Substitutions in a minibinder against a Flavobacterium DUF1810 protein

The target was a DUF1810 domain-containing protein from Flavobacterium.

Target sequence: MHSNIALEKYLQAQENTYLQALSEIKAGKKQSHWIWFIFPTIASRFAPTEYNIKYALQSKQEAIDYLNHPILGQRLIEVTTELFKSPTTNIQDIFPKPDIKKIKACMTLFYKIAPEIDMFQKVIIKYFLAEFDQTTMQLVDNL

Starting minibinder sequence: SPLSPEDREAARRLRELIDSGQLDRAAELLARLAPDYAGLAPALAEKYKGDPERLVRIFRVPRQ

All structures and outcomes here were computed, and nothing about binding was measured.

1. Y48F with V61H ranked lower than the starting design. In the start, Tyr48 on binder helix 3 hydrogen-bonded to the backbone of target Leu129 and rested against Ala130, while Val61 on binder helix 4 lay against target Gln121 and Ile125. The variant could not be placed reliably on the target. Phenylalanine lacks the hydroxyl for that hydrogen bond, and histidine is larger and more polar than valine, so either substitution could have been responsible.

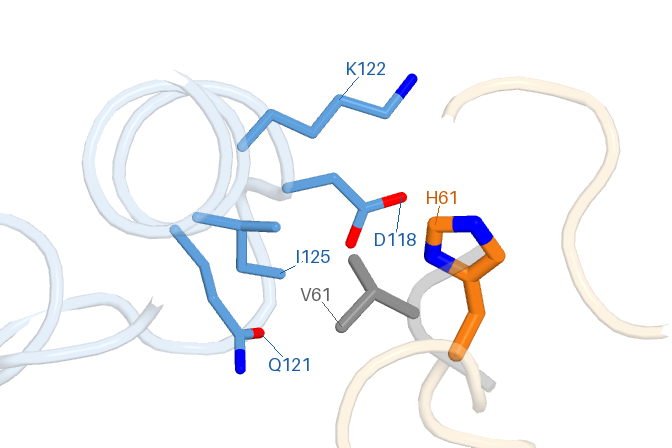
V61H, overlaid on the earlier pose near target Gln121 and Ile125, with the old side chain gray, the new one orange and target residues blue. Only one of the repeated predictions is pictured each time, with dashes for its possible hydrogen bonds; the text goes by what most predictions agree on, which may be fewer bonds.

2. D36S, L40N and L44E together were expected to hurt badly. Binder Leu40, in a loop, had covered target Ile125 and Lys126, and Leu44 on binder helix 3 had met target Leu129. The binder's loop residue Asp36 had only grazed target Lys122. No dependable binding mode emerged, plausibly because an amide and a carboxylate are poor partners for the target's isoleucine and leucine.

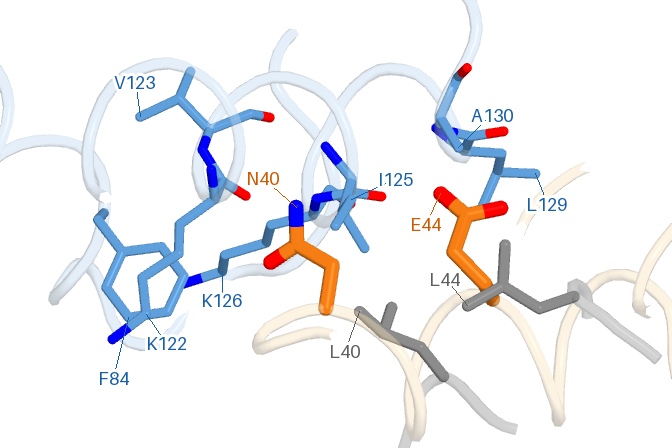
L40N and L44E, overlaid on the earlier pose beside target Ile125, Lys126 and Leu129.

3. L40I ranked far higher and became the running best. Binder Ile40 kept the leucine's contacts with target Ile125 and Lys126 and also reached Thr89 and Leu129. Elsewhere, binder Asp36 formed a salt bridge with target Lys122, while binder Val61 left target Gln121 and Ile125. Isoleucine is the same size as leucine but branches closer to the backbone, so the gain probably came from a shape that suited this patch better.

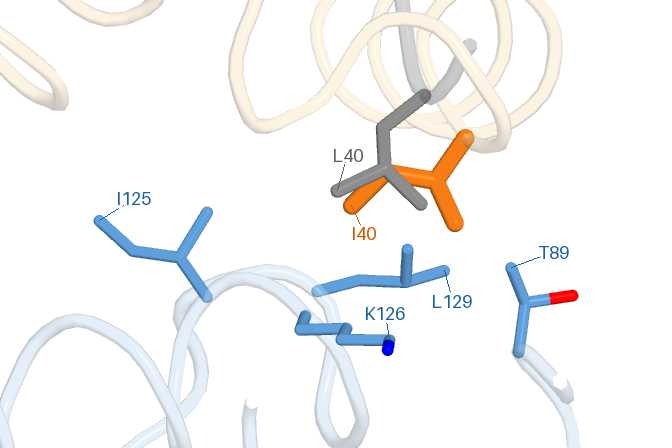
L40I among target Thr89, Ile125, Lys126 and Leu129.

4. E53D left the ranking essentially unchanged and was not kept. Position 53 on binder helix 4 had no lasting contact with the target as either acid, which may explain why shortening it mattered so little. A new contact between binder Asp36 and target Phe84 brought no evident benefit.

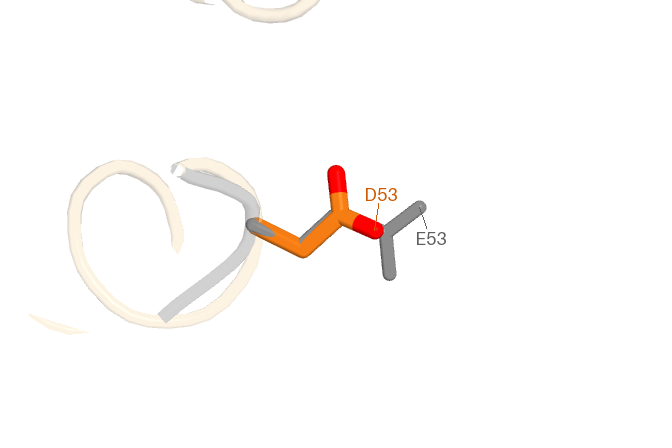
E53D, with no target residue near enough to be drawn.

5. The variant carrying D36E, G39H and Y48L ranked far lower. In the running best, binder Asp36 paired with target Lys122, binder Gly39 in the same loop brushed target Thr89, and binder Tyr48 held target Leu129 and Ala130. The new complex was too uncertain for its contacts to be read. A leucine side chain cannot supply tyrosine's hydrogen bond, making Y48L a reasonable suspect, though the loop substitutions may have contributed.

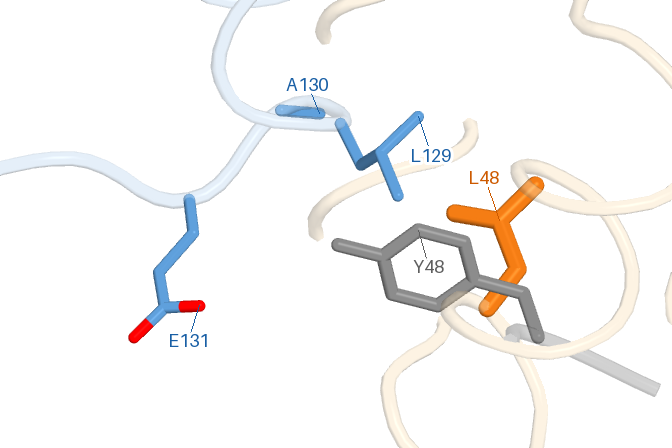
Y48L near target Leu129, Ala130 and Glu131.

6. On its own, Y48W was expected to hurt. Binder Trp48 still hydrogen-bonded to the backbone of target Leu129, as its indole NH allows, but no longer sat against Ala130. This suggested that a donor was only part of the requirement, and that the bulkier ring fitted the target loop less well than tyrosine did.

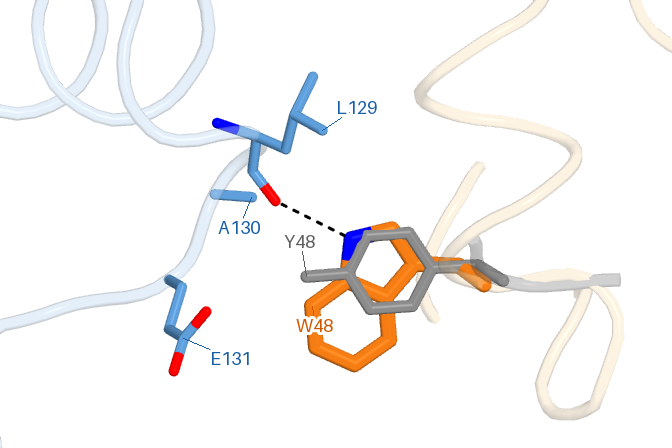
Y48W beside target Leu129, Ala130 and Glu131.

7. Combining A34G, L44N and K47R gave a much lower rank. Binder Leu44 and Lys47, both on helix 3, had leaned on target Leu129, and the lysine had also formed a salt bridge with target Glu131. Binder Ala34, in a loop, had no stable target contact. The variant's placement was unreliable. Since arginine keeps the positive charge, a polar asparagine beside the target leucine seemed the likelier problem, although glycine could also have loosened the loop.

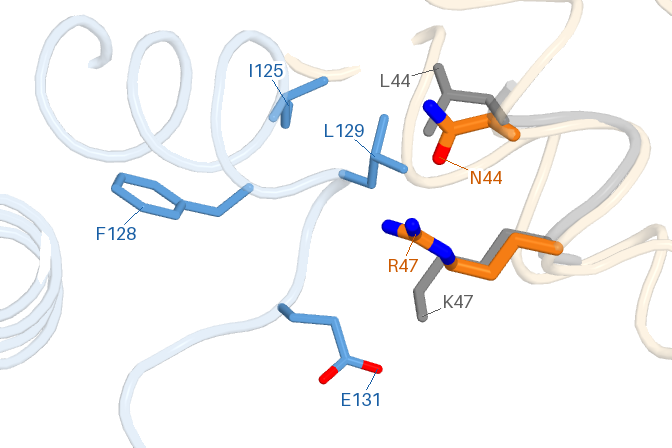
K47R and L44N, overlaid on the earlier pose near target Ile125, Leu129 and Glu131.

8. D36E, P62M and Q64R ranked higher, and all three were carried forward. Neither Pro62 on binder helix 4 nor Gln64 at the binder's tail had steadily engaged the target. Now Met62 lay against target Phe84, Lys122, Ile125 and Lys126, while Arg64 made a salt bridge to target Asp118 and a backbone hydrogen bond to Lys122. The pose shifted, returning binder Val61 to target Gln121 and Ile125. In exchange, binder position 36 lost its salt bridge, binder Tyr37 and Ile40 left target Ile125, and Ile40 also left target Leu129. The new hydrophobic and ionic contacts probably outweighed those losses, but no substitution was tested separately.

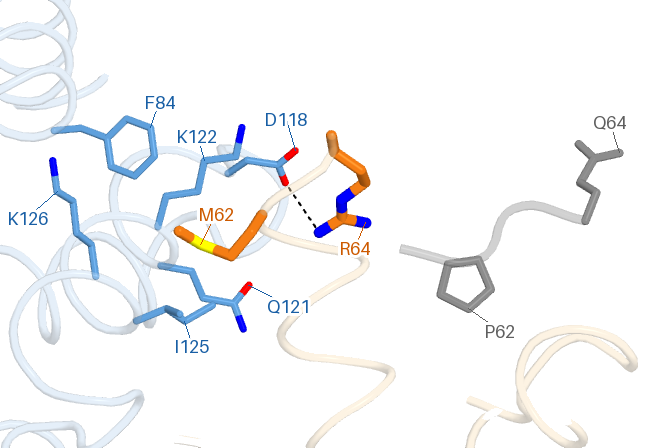
P62M and Q64R near target Phe84, Asp118, Lys122 and Ile125, with the old binder overlaid on the new pose.

9. P42A with I58L was expected to help, and this variant became the running best. Position 42 on binder helix 3 had no persistent target contact before or after, and Leu58 on binder helix 4 touched target Ile125 and Ala130 just as isoleucine had. Around them, binder Glu36 picked up target Phe84 and binder Tyr37 gained target Ile125 and Lys126, while binder Met62 gave up target Phe84 and Lys122. The contacts at the substituted positions did not explain the gain; a subtle resettling of the helices was one possibility.

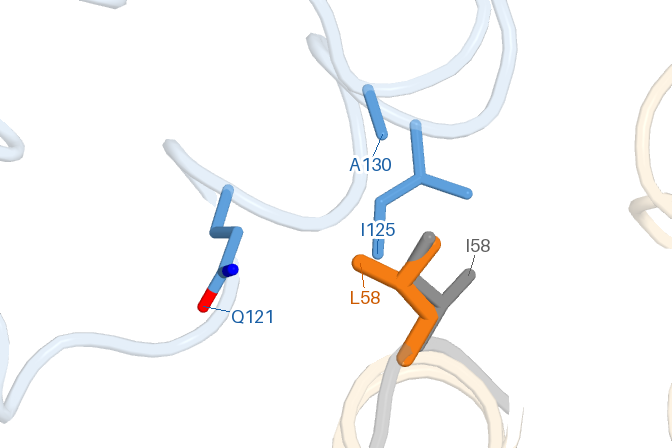
I58L beside target Gln121, Ile125 and Ala130.

10. E36W plus V61H ranked far below the running best. Binder Trp36 kept the contact with target Phe84 and added Lys85. Binder His61 stayed against target Gln121 and even hydrogen-bonded to it, but lost Ile125. Giving up hydrophobic packing for a polar bond that must compete with water may have been a poor trade, though the tryptophan's share could not be separated out.

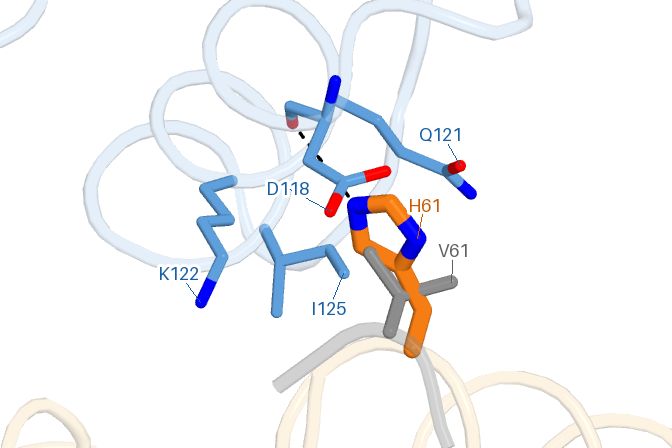
V61H with target Asp118, Gln121, Lys122 and Ile125.

11. Together, Y37R and K47E were expected to hurt severely. The binder's loop residue Tyr37 had lain against target Phe84, Ile125 and Lys126, and binder Lys47 had paired with target Glu131. The prediction settled on no clear arrangement. Both substitutions risked repulsion, by bringing an arginine toward target Lys126 and a glutamate toward target Glu131.

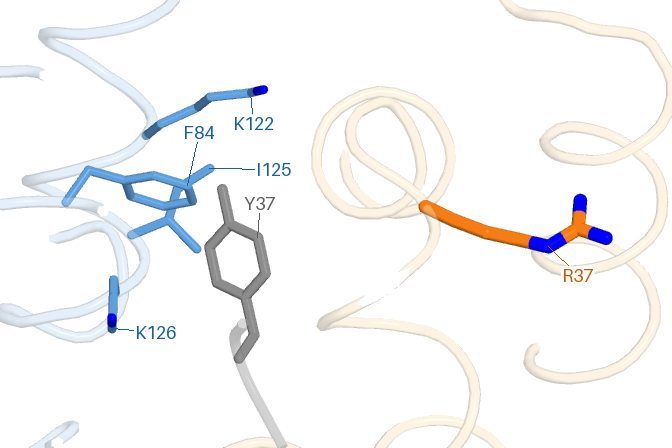
Y37R, overlaid on the earlier pose among target Phe84, Lys122, Ile125 and Lys126.

12. With E36Q, K47W and R64E, the design ranked much lower. Binder Glu36 had touched target Phe84, while binder Lys47 and Arg64 had formed salt bridges with target Glu131 and Asp118, respectively. No trustworthy complex was predicted. Tryptophan removed one positive charge and glutamate reversed the other, so losing the partners for both target acids was a plausible cause.

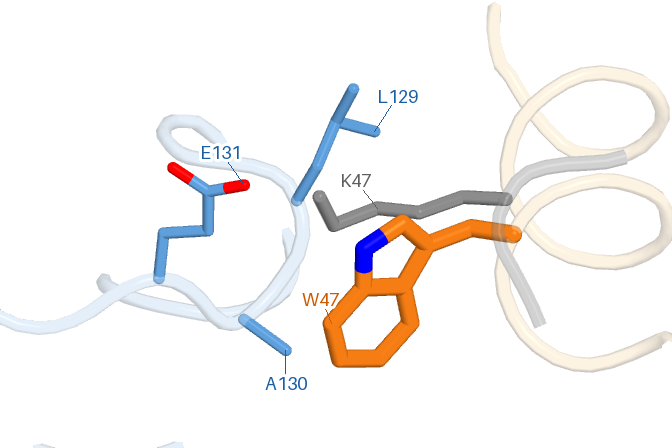
K47W, overlaid on the earlier pose near target Leu129, Ala130 and Glu131.

13. V61S alone ranked lower. Binder Ser61 hydrogen-bonded to target Gln121 but lacked valine's packing against Gln121 and Ile125. The effects spread: binder Arg64 lost its bonds to target Asp118 and Lys122, and binder Tyr48 came off target Ala130. A new salt bridge from binder Glu36 to target Lys122 and a contact from binder Ile40 to target Ile125 did not compensate. Valine's nonpolar bulk may therefore have helped seat the end of helix 4.

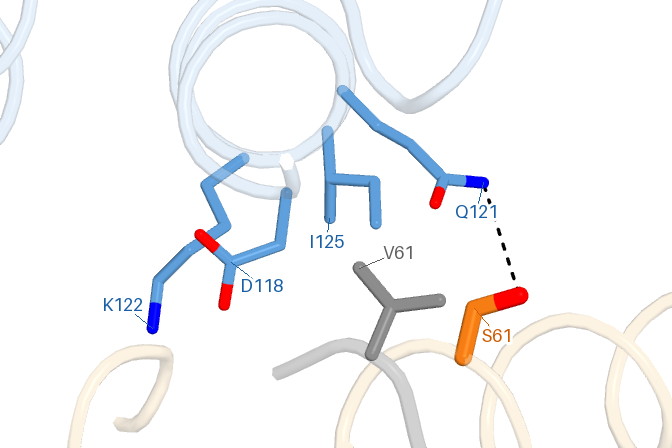
V61S near target Asp118, Gln121, Lys122 and Ile125.

14. The combination of Y37H, A43F and L58M was expected to hurt. Binder His37 retained target Phe84 but not Ile125 or Lys126. Phe43 on binder helix 3 touched only target Leu129, as alanine had, and binder Met58 kept target Ile125 but lost Ala130. Binder Met62 gained target Phe84, Lys122 and Lys126, whereas binder Glu36 and Ile40 shed contacts. Thinner packing by the binder loop could account for the drop, without singling out one substitution.

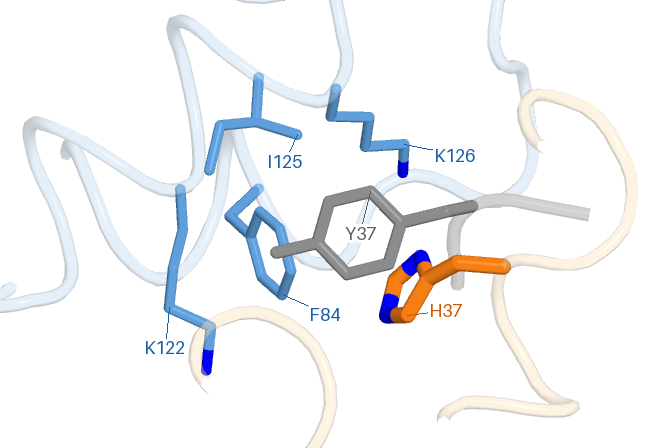
Y37H beside target Phe84, Lys122, Ile125 and Lys126.

15. Y48L by itself ranked far lower. Binder Leu48 lost both the hydrogen bond to target Leu129 and the contact with Ala130, and the binder moved. Its Glu36 and Tyr37 now met target Lys122 in place of Phe84 and Lys126, respectively, its Ala43 reached target Thr89, and its Ile40 left target Leu129. Tyrosine appeared to anchor the pose in a way that a shorter, purely hydrophobic side chain could not.

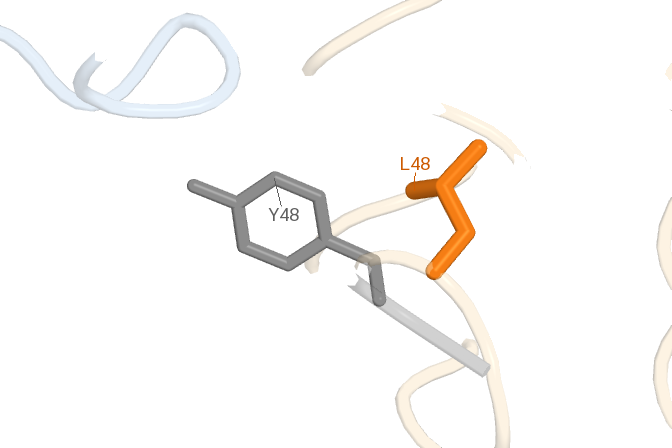
Y48L, with the old binder overlaid on the new pose and no target residue near enough to be drawn.

16. Y37M, K47H and R64N were expected to hurt a great deal. Binder Met37 held target Phe84 and Lys126 but missed Ile125. Binder His47 stayed on target Leu129 and replaced the salt bridge to Glu131 with a hydrogen bond, while binder Asn64 kept the backbone bond to target Lys122 but lost Asp118. Binder Met62 gained contacts as binder Glu36 and Ile40 lost some. Largely neutral polar groups seemed poor replacements for the two cations, though the missing aromatic ring may have mattered as much.

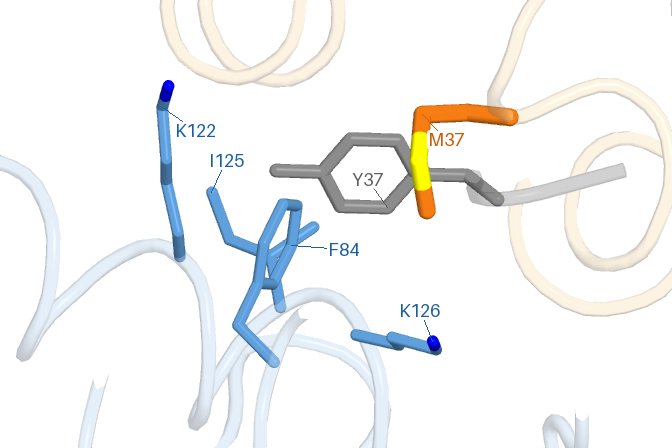
Y37M among target Phe84, Lys122, Ile125 and Lys126.

17. Introducing Y48F, V61K and R64W sent the rank far lower. Lacking the hydroxyl, binder Phe48 only skimmed target Leu129 and Ala130. Binder Lys61 kept target Gln121 and hydrogen-bonded to Tyr111 but left Ile125, and binder Trp64 found no stable partner in place of target Asp118 and Lys122. Any of these losses could have contributed, and the new hydrogen bond did not offset them.

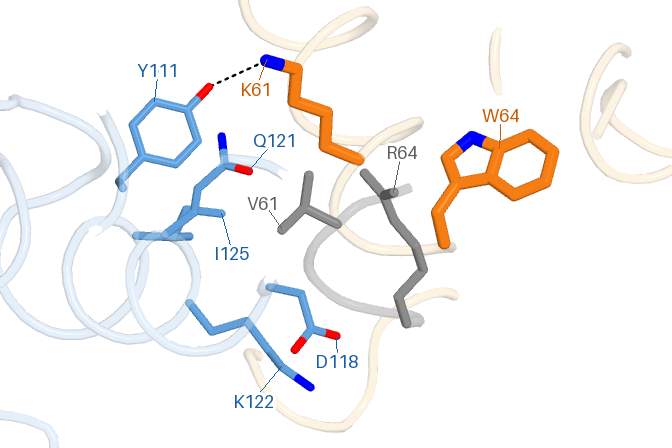
V61K and R64W near target Tyr111, Asp118, Gln121 and Ile125.

18. Y48D alone was expected to hurt greatly. Where binder Tyr48 had engaged target Leu129 and Ala130, the variant yielded no credible docked structure. Aspartate is short and, when charged, cannot donate a hydrogen bond from its side chain, so it probably supplied neither of tyrosine's interactions. It may also have been repelled by target Glu131.

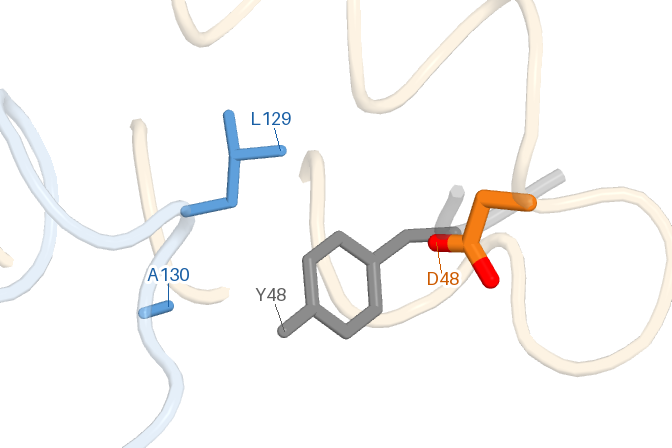
Y48D, overlaid on the earlier pose beside target Leu129 and Ala130.

The best design overall was variant 9, which carried D36E, L40I, P42A, I58L, P62M and Q64R. It ranked far higher than the start, and its interface was predicted with confidence.

Final sequence: SPLSPEDREAARRLRELIDSGQLDRAAELLARLAPEYAGIAAALAEKYKGDPERLVRLFRVMRR

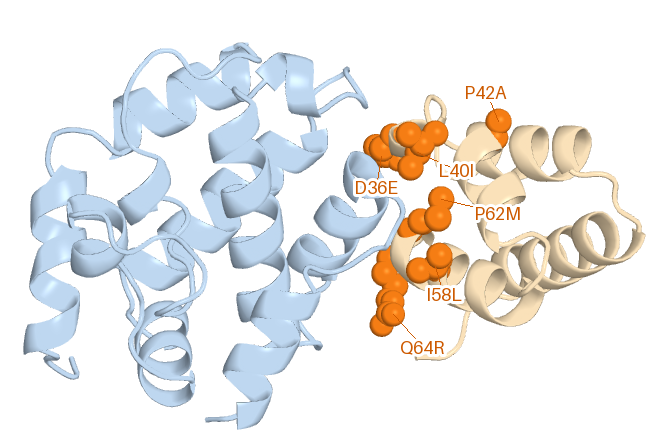
The whole final complex, with the target pale blue, the binder pale orange and side chains that differ from the start as orange spheres.

The predictions favored a binder that covered target Ile125, Leu129 and Ala130 with well-fitted nonpolar side chains, supplied here by binder Ala43, Leu44, Leu58, Val61 and Met62. In the binder loop they favored a branched Ile40 against target Thr89, Lys126 and Leu129, the only gain traced to a single substitution. They also favored an aromatic Tyr37 across target Phe84, Ile125 and Lys126, although its replacements always came with other changes. The clearest preference was for binder Tyr48, which both hydrogen-bonded to the backbone of target Leu129 and packed against Ala130; every variant that replaced it ranked lower.

Around that core, the predictions favored positive charges facing the target's acids, with binder Lys47 at target Glu131 and binder Arg64 at target Asp118, though that evidence came from combined substitutions. Binder Arg54, which was never varied, added a hydrogen bond to the backbone of target Ala130. The predictions disfavored variants with polar or charged residues at binder positions 40, 44 and 61, even where position 61 gained a hydrogen bond, and variants that removed or reversed the charges at 47 and 64.